Shaping a minibinder against a DUF2442 domain-containing protein

The minibinder covers a surface built around an exposed strand of its target, a DUF2442 domain-containing protein from Campylobacterales. Leucines and a glutamate lie along this strand, and the surrounding loops and helices add serines, hydrophobic side chains and positive charges.

Target sequence: MINLIKIEPQNNYTLKLYFSDNSSGILDFTYMVKTQSSLTKPLESLDYFQACFIDFGALCWKNGLELSAESLYRKCKENGTFHINQASA

Starting binder, 64 residues: QPRHDYRATVERLGDGQEYVIIYDENGNALSQFPVEDARHLTPRMRELLARLSPEARERVAAAL

The two are predicted to dock like this:
């Protein structure tokens, strides 16, 4: 079971995400932020976007928008930003 | 008011993902998550899905 364990805001709508298997990836959320959903619209505020948090291992915002660690992990692998941070214990 | 009066839509949005969006009885959006995330329900997702009308529950299930 993969869980999100740390979020590092980057520039703009980009987050560095750390996972429970000691991997990480960088995702650009611009496309999601620009959707016309009532729950994604507040994310246009960078302050609101960066006020995300982790709940039950998922990436969440206060209004009820959430993304699972498994979905984020897959996206990191698909966009080529996925890294295993260190192989040592 | 029935306790199963929440509604839901399944929508493909501009980022290319399909989302479940859950609304309360007054039409306020309460939750949004990718359809694929319904395979690993959080306690909050489970509570919200349990409040869906039977029709909304079927609509969400059909998208999985």
């Amino acid at each position: 079971m993969i869980n999100l364990i740390k979020i590092e805001p980057q520039n703009n709508y980009t987050l560095k995400l750390y996972f429970s298997d000691n991997s990480s990836g960088i995702l650009d959320f611009t496309y999601m932020v620009k959707t016309q959903s009532s729950l994604t619209k507040p994310l246009e505020s960078l302050d609101y976007f960066q006020a995300c948090f982790i709940d039950f291992g998922a990436l969440c915002w206060k209004n009820g928008l959430e993304l699972s660690a498994e979905s984020l992990y897959r996206k990191c692998k698909e966009n080529g930003t996925f890294h295993i941070n260190q192989a040592s214990a | 008011q029935p306790r199963h009066d929440y509604r839901a839509t399944v929508e493909r949005l501009g980022d290319g993902q399909e989302y479940v969006i859950i609304y309360d009885e007054n039409g306020n959006a309460l939750s949004q998550f990718p359809v694929e995330d319904a395979r690993h329900l959080t306690p909050r997702m489970r509570e919200l899905l349990a409040r869906l009308s039977p029709e909304a529950r079927e609509r969400v299930a059909a998208a999985l």

All structures and binding effects described here are computed, and none has been measured. Each round makes one or two replacements in the working design, the best binder found up to that point, and is judged against it.

Round 1 combines A29V and S31F. The binder's A29 sits in a loop against target L39, while S31, in its third strand, grazes target L39 and G64. The pair is predicted to diminish binding greatly. No reliable bound arrangement emerges; the larger side chains may crowd the area around L39, though either could be responsible.

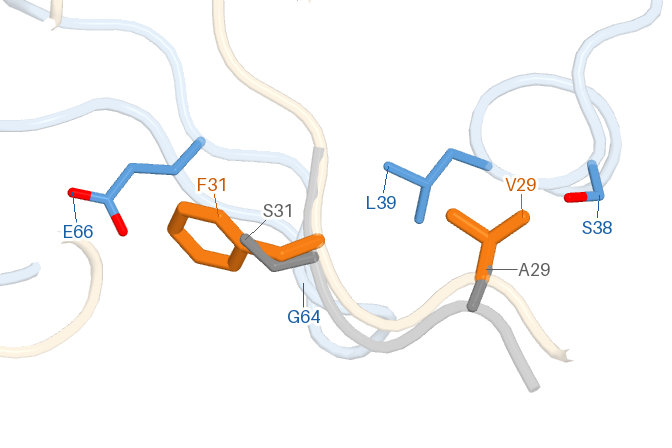
A29V and S31F beside target S38, L39, G64 and E66, with old side chains in gray, new ones in orange and target residues in blue. Throughout, dashed lines are the polar contacts of just the one model drawn; the text goes by what most predictions agree on, which may be fewer bonds.

Round 2 makes R44K and M45L in the binder's first helix, where R44 has no lasting target contact and M45 rests against target E66. The predicted effect is negative. K44 forms a salt bridge with E66, which L45 hardly reaches. Elsewhere, binder D15 trades its contact with target T35 for a salt bridge to target K75, and binder Y19 meets target L67. These gains do not explain the result, and they show that a design can add salt bridges yet fare worse.

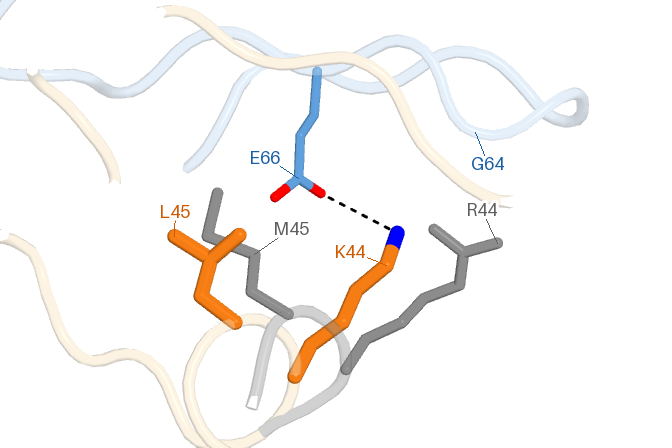
R44K and M45L near target G64 and E66.

Round 3 tries E36R. This binder loop glutamate hydrogen-bonds to target S71 and forms a salt bridge with target R74. The replacement is expected to hurt badly, and the binder can no longer be placed with confidence. Reversing the charge probably turns attraction to R74 into repulsion.

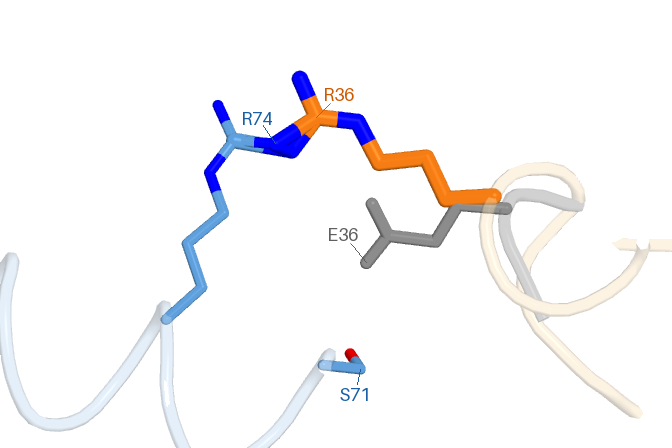
E36R with target S71 and R74.

In round 4, D15V replaces a binder loop aspartate that lies against Y31, M32 and T35 on a target helix. It is predicted to be strongly deleterious, leaving the complex ill-defined. Valine might seem suited to these partly nonpolar neighbours, but the loop may depend on aspartate's polarity or its ease in forming turns.

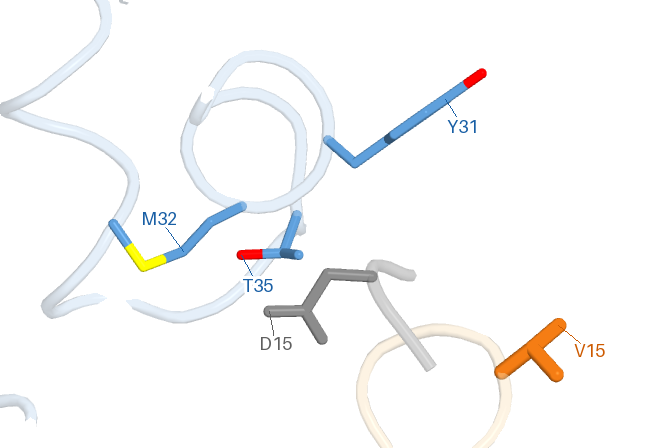
D15V, laid onto the earlier design's pose, with target Y31, M32 and T35.

Round 5 tests E36L, returning to the binder's partner for target S71 and R74. The predicted effect is strongly negative, with no dependable docking. Leucine brings no positive charge, so repulsion alone cannot cover both results here. Losing the carboxylate and its polar bonds is the likelier common cause.

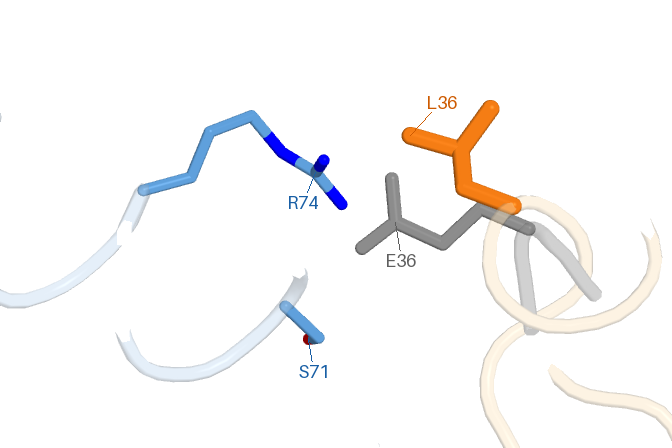
E36L with target S71 and R74.

Round 6 pairs G14L with D37S, both in binder loops. G14 brushes target T35, while D37 nestles against target S68 and hydrogen-bonds to its backbone, its side chain and target S71. Together they are expected to hurt severely. The binder's position becomes uncertain. Serine may be too short to sustain those bonds, or leucine may strain a turn that glycine allows.

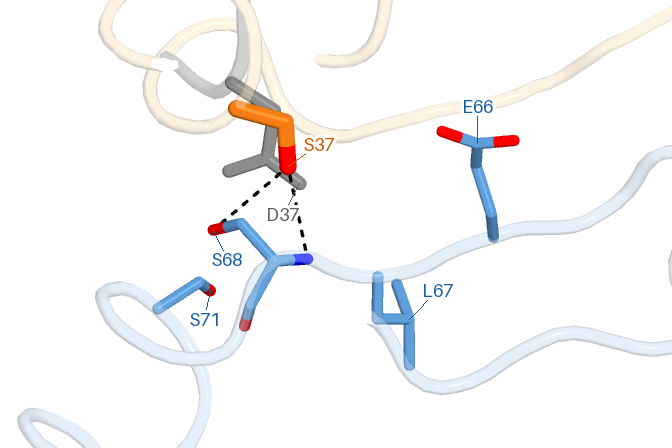
D37S among target E66, L67, S68 and S71.

Round 7 makes D37E alone, lengthening the binder side chain that bonds to target S68 and S71. This is predicted to diminish binding sharply, and no convincing complex results. Because the charge is unchanged, the site probably depends on exact reach: one extra methylene can push a carboxylate out of hydrogen-bonding position.

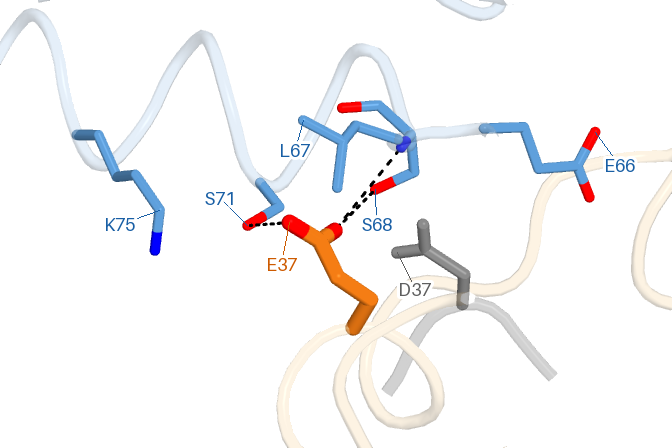
D37E with target E66, L67, S68, S71 and K75.

Round 8 introduces L13E and Q32E. L13, in the binder's first strand, leans on target T35. Q32, in the third, hydrogen-bonds to target S37, lies against target L39 and L65, and pairs its backbone with target G64 and E66. The combination is predicted to be highly deleterious. The binder finds no settled position, perhaps because charges are costly to bury beside nonpolar groups, although the two effects cannot be separated.

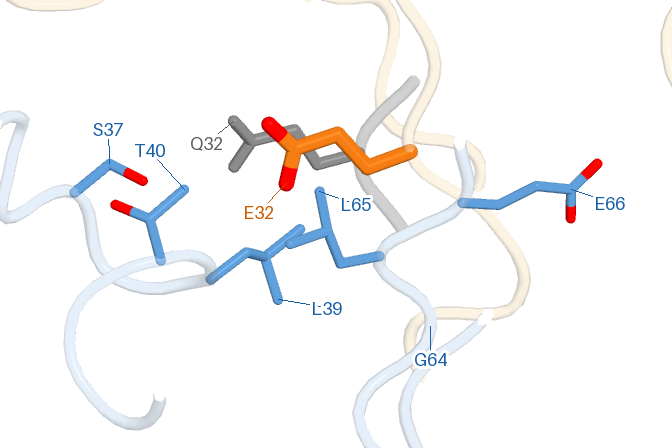
Q32E amid target S37, L39, T40, G64, L65 and E66.

Round 9 brings P34M and M45R. The binder's P34, in the third strand, contacts target L67, and its M45 contacts target E66. The pair is predicted to boost binding, and both enter the working design. M34 keeps the L67 contact and also reaches target K75, R45 forms a salt bridge with E66, and binder T42 settles against target F56. The wider packing or the charge pairing could account for the gain.

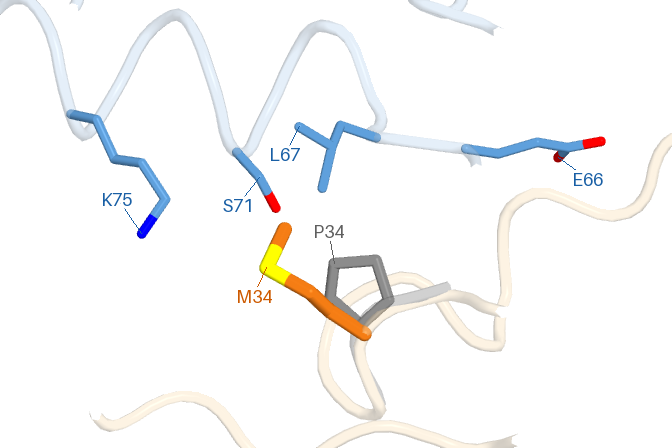
P34M beside target E66, L67, S71 and K75.

Round 10 combines F33Y with M34P in the binder's third strand. F33 only skims target E66, while M34 touches target L67 and K75. The predicted effect is positive, so the working design now carries Y33, the original P34 and R45. Tyrosine still only skims E66, and proline keeps L67 but gives up K75. The contacts do not explain the improvement; the added hydroxyl or proline's rigidity may contribute.

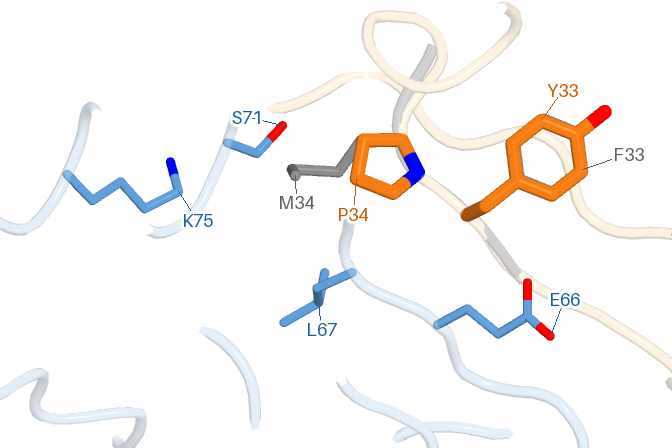
M34P and F33Y with target E66, L67, S71 and K75.

Round 11 tries Y33Q, replacing the binder ring that lightly touches target E66. It is expected to hurt. Glutamine touches E66 just as lightly, but the salt bridge from binder R45 to E66 disappears, as does the hydrogen bond from binder E36 to target S71. Binder H40 shifts from packing against target F56 to bonding with its backbone and touching target G57 and S68. The ring may therefore act indirectly, holding its neighbours in place.

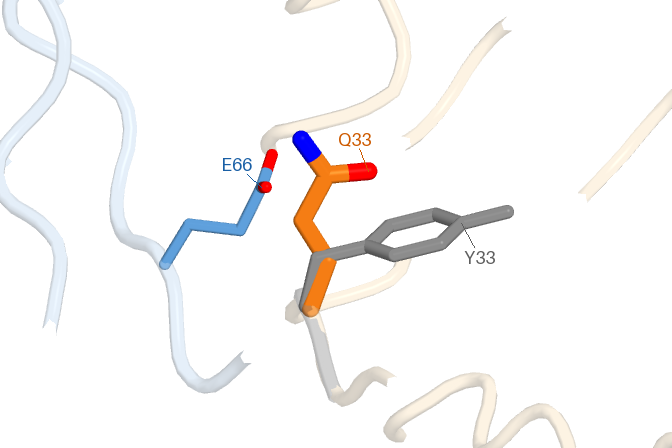
Y33Q next to target E66.

Round 12 makes S31W and Q32V. Binder S31 has only glancing contact with target L39 and G64, whereas Q32 bonds to target S37, fits against L39 and L65, and pairs with the target strand. The predicted effect is strongly negative, and the mode of binding is unresolved. Valine suits strands but cannot make the side-chain bond to S37, and tryptophan may be too bulky here.

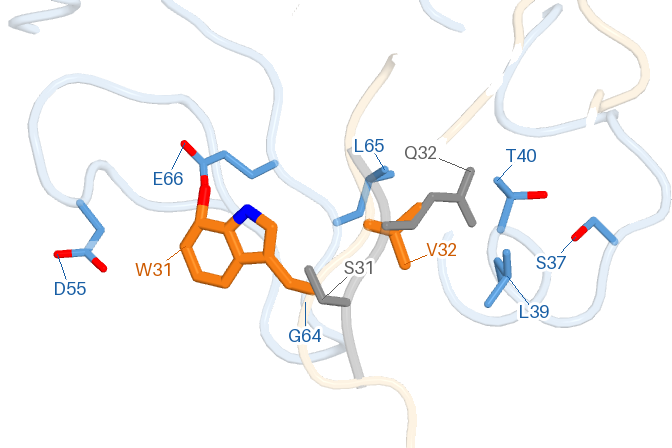
Q32V and S31W with target S37, L39, D55, G64, L65 and E66.

In round 13, Q32E accompanies H40L. Binder Q32 has the same contacts around target S37, and H40, in a binder loop, rests on target F56 and A58. These replacements are predicted to diminish binding greatly, yielding no trustworthy complex. Both variants containing Q32E fare alike, which casts suspicion on a charge there without isolating it.

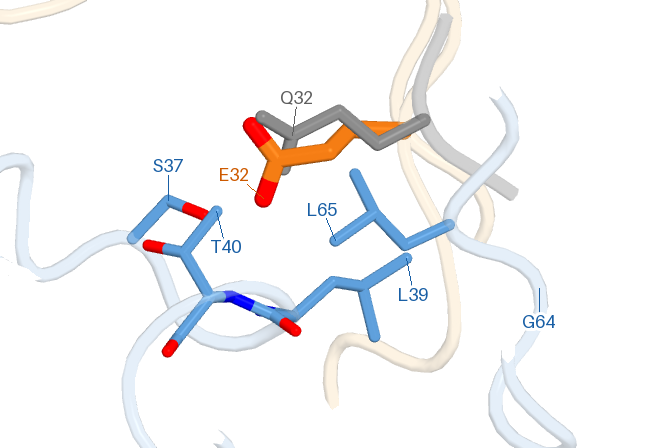
Q32E, laid onto the earlier design's pose, with target S37, L39, T40, G64 and L65.

Round 14 joins D15E to E36V. Binder D15 now lies against target Y31 and T35, and binder E36 bonds to target S71 and R74. The pair is expected to hurt a great deal. E15 holds no steady contact and V36 scarcely meets S71, although binder H40 gains contact with target S68. The lost salt bridge is a plausible cause, and the longer acid at position 15 may also fit poorly.

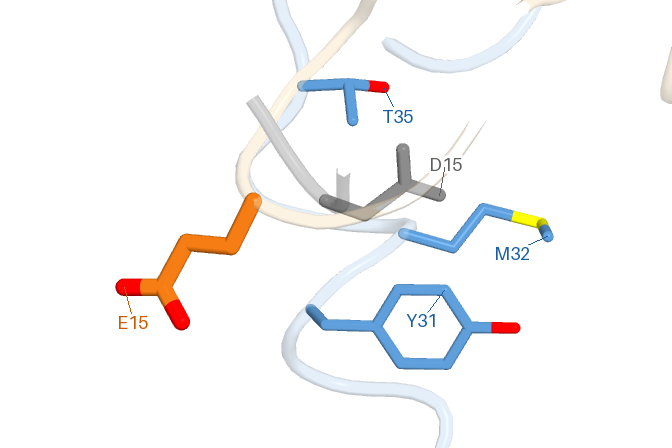
D15E beside target Y31, M32 and T35.

Round 15 tests Y33K with E36L, changing the binder's ring near target E66 and its partner for target S71 and R74. The result is predicted to be severely deleterious, with no clear placement on the target. Lysine could in principle pair with E66, but it does not rescue E36L, which already fares poorly alone.

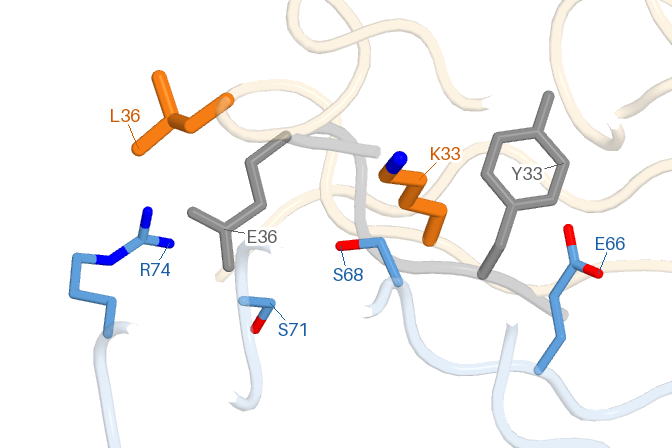
E36L and Y33K with target E66, S68, S71 and R74.

Round 16 makes R45A, shortening the binder helix residue that forms a salt bridge with target E66. This is predicted to be beneficial, and A45 joins the working design. Alanine hardly touches E66, but binder T42 now hydrogen-bonds to that glutamate through both its backbone and its side chain. Binder H40 moves from target F56 to target E70. A small residue probably makes room for E66 to meet T42, an arrangement that may be worth more than a flexible salt bridge.

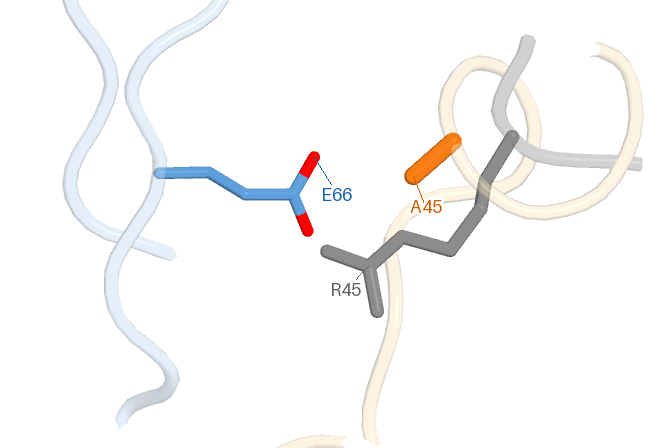
R45A next to target E66.

Round 17 combines Y19L and A29S. Y19, in the binder's second strand, grazes target M32, and binder A29 sits against target L39. The predicted effect is negative. L19 only brushes target L39 and L65, and S29 brushes target L39 and N63, while binder I21 gains contact with L39. Binder Q32 exchanges its bond to target S37 for bonds to the target backbone at N63 and L65. Binder D15 loses target T35, and binder T42 loses target F56. Altered packing around L39 may be shifting the wider interface.

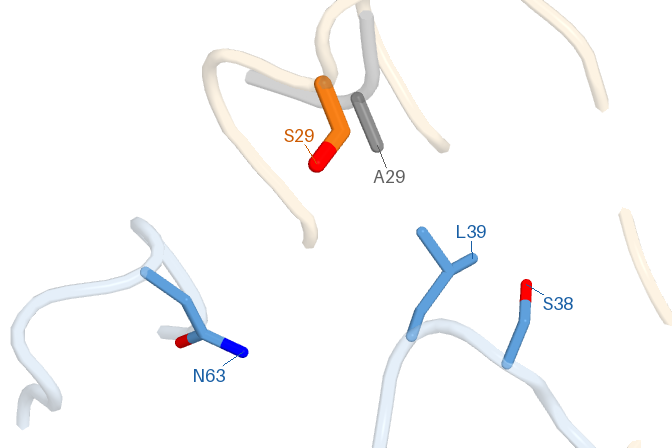
A29S near target S38, L39 and N63.

Round 18 tries A45M, restoring the starting residue where the binder's alanine scarcely reaches target E66. It is predicted to diminish binding greatly, so A45 stays. Methionine lies against E66 again, but probably takes up room beside the charged group without offering it a polar partner.

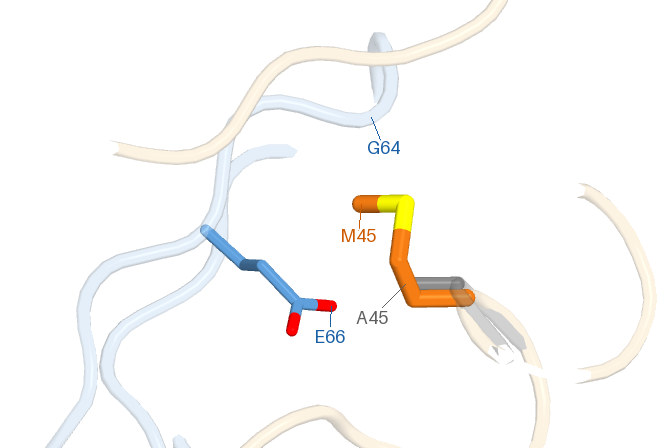
A45M with target G64 and E66.

The best design overall comes from round 16. It differs from the start by F33Y and M45A, is predicted to bind far better, and has a confidently modelled interface.

Final sequence: QPRHDYRATVERLGDGQEYVIIYDENGNALSQYPVEDARHLTPRARELLARLSPEARERVAAAL

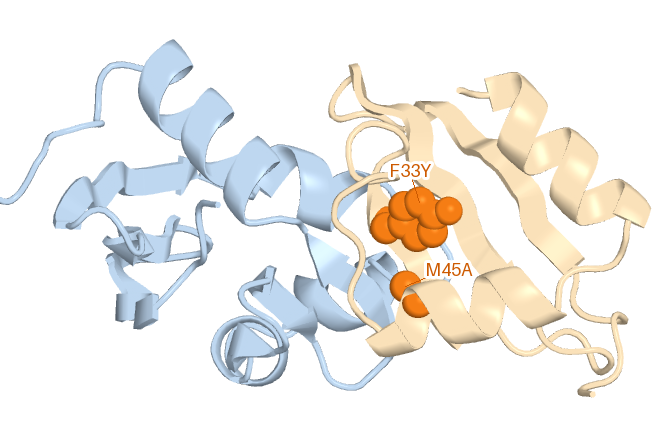
The whole final complex, with the target in pale blue, the binder in pale orange and the side chains that differ from the start as orange spheres.

The predictions favor a binder that pairs its third strand with target G64 and E66 and supports that pairing with well-placed polar groups. Glutamine at binder position 32 supplies the backbone pairing, bonds to target S37 and lies against target L39 and L65, although its replacements are tested only alongside others. Position 36 calls for glutamate, which in the final design forms salt bridges with target R74 and K75, the latter also bonding to binder Q17. Aspartate is preferred at position 37, facing target S68 and S71, and at position 15, against target Y31, M32 and T35.

At binder position 45, the predictions favor alanine over methionine or arginine, apparently because it lets binder T42 engage target E66. Tyrosine does better than glutamine at position 33. Binder L13, A29, P34 and P43 provide nonpolar contact with target T35, L39, L67 and F56, respectively. The clearest things to avoid are removing the acid at position 15 or 36, lengthening it at 37, and putting a long nonpolar side chain at 45. On the weaker evidence of paired replacements, the predictions also disfavor large rings at position 31 and a charged or branched side chain at 32.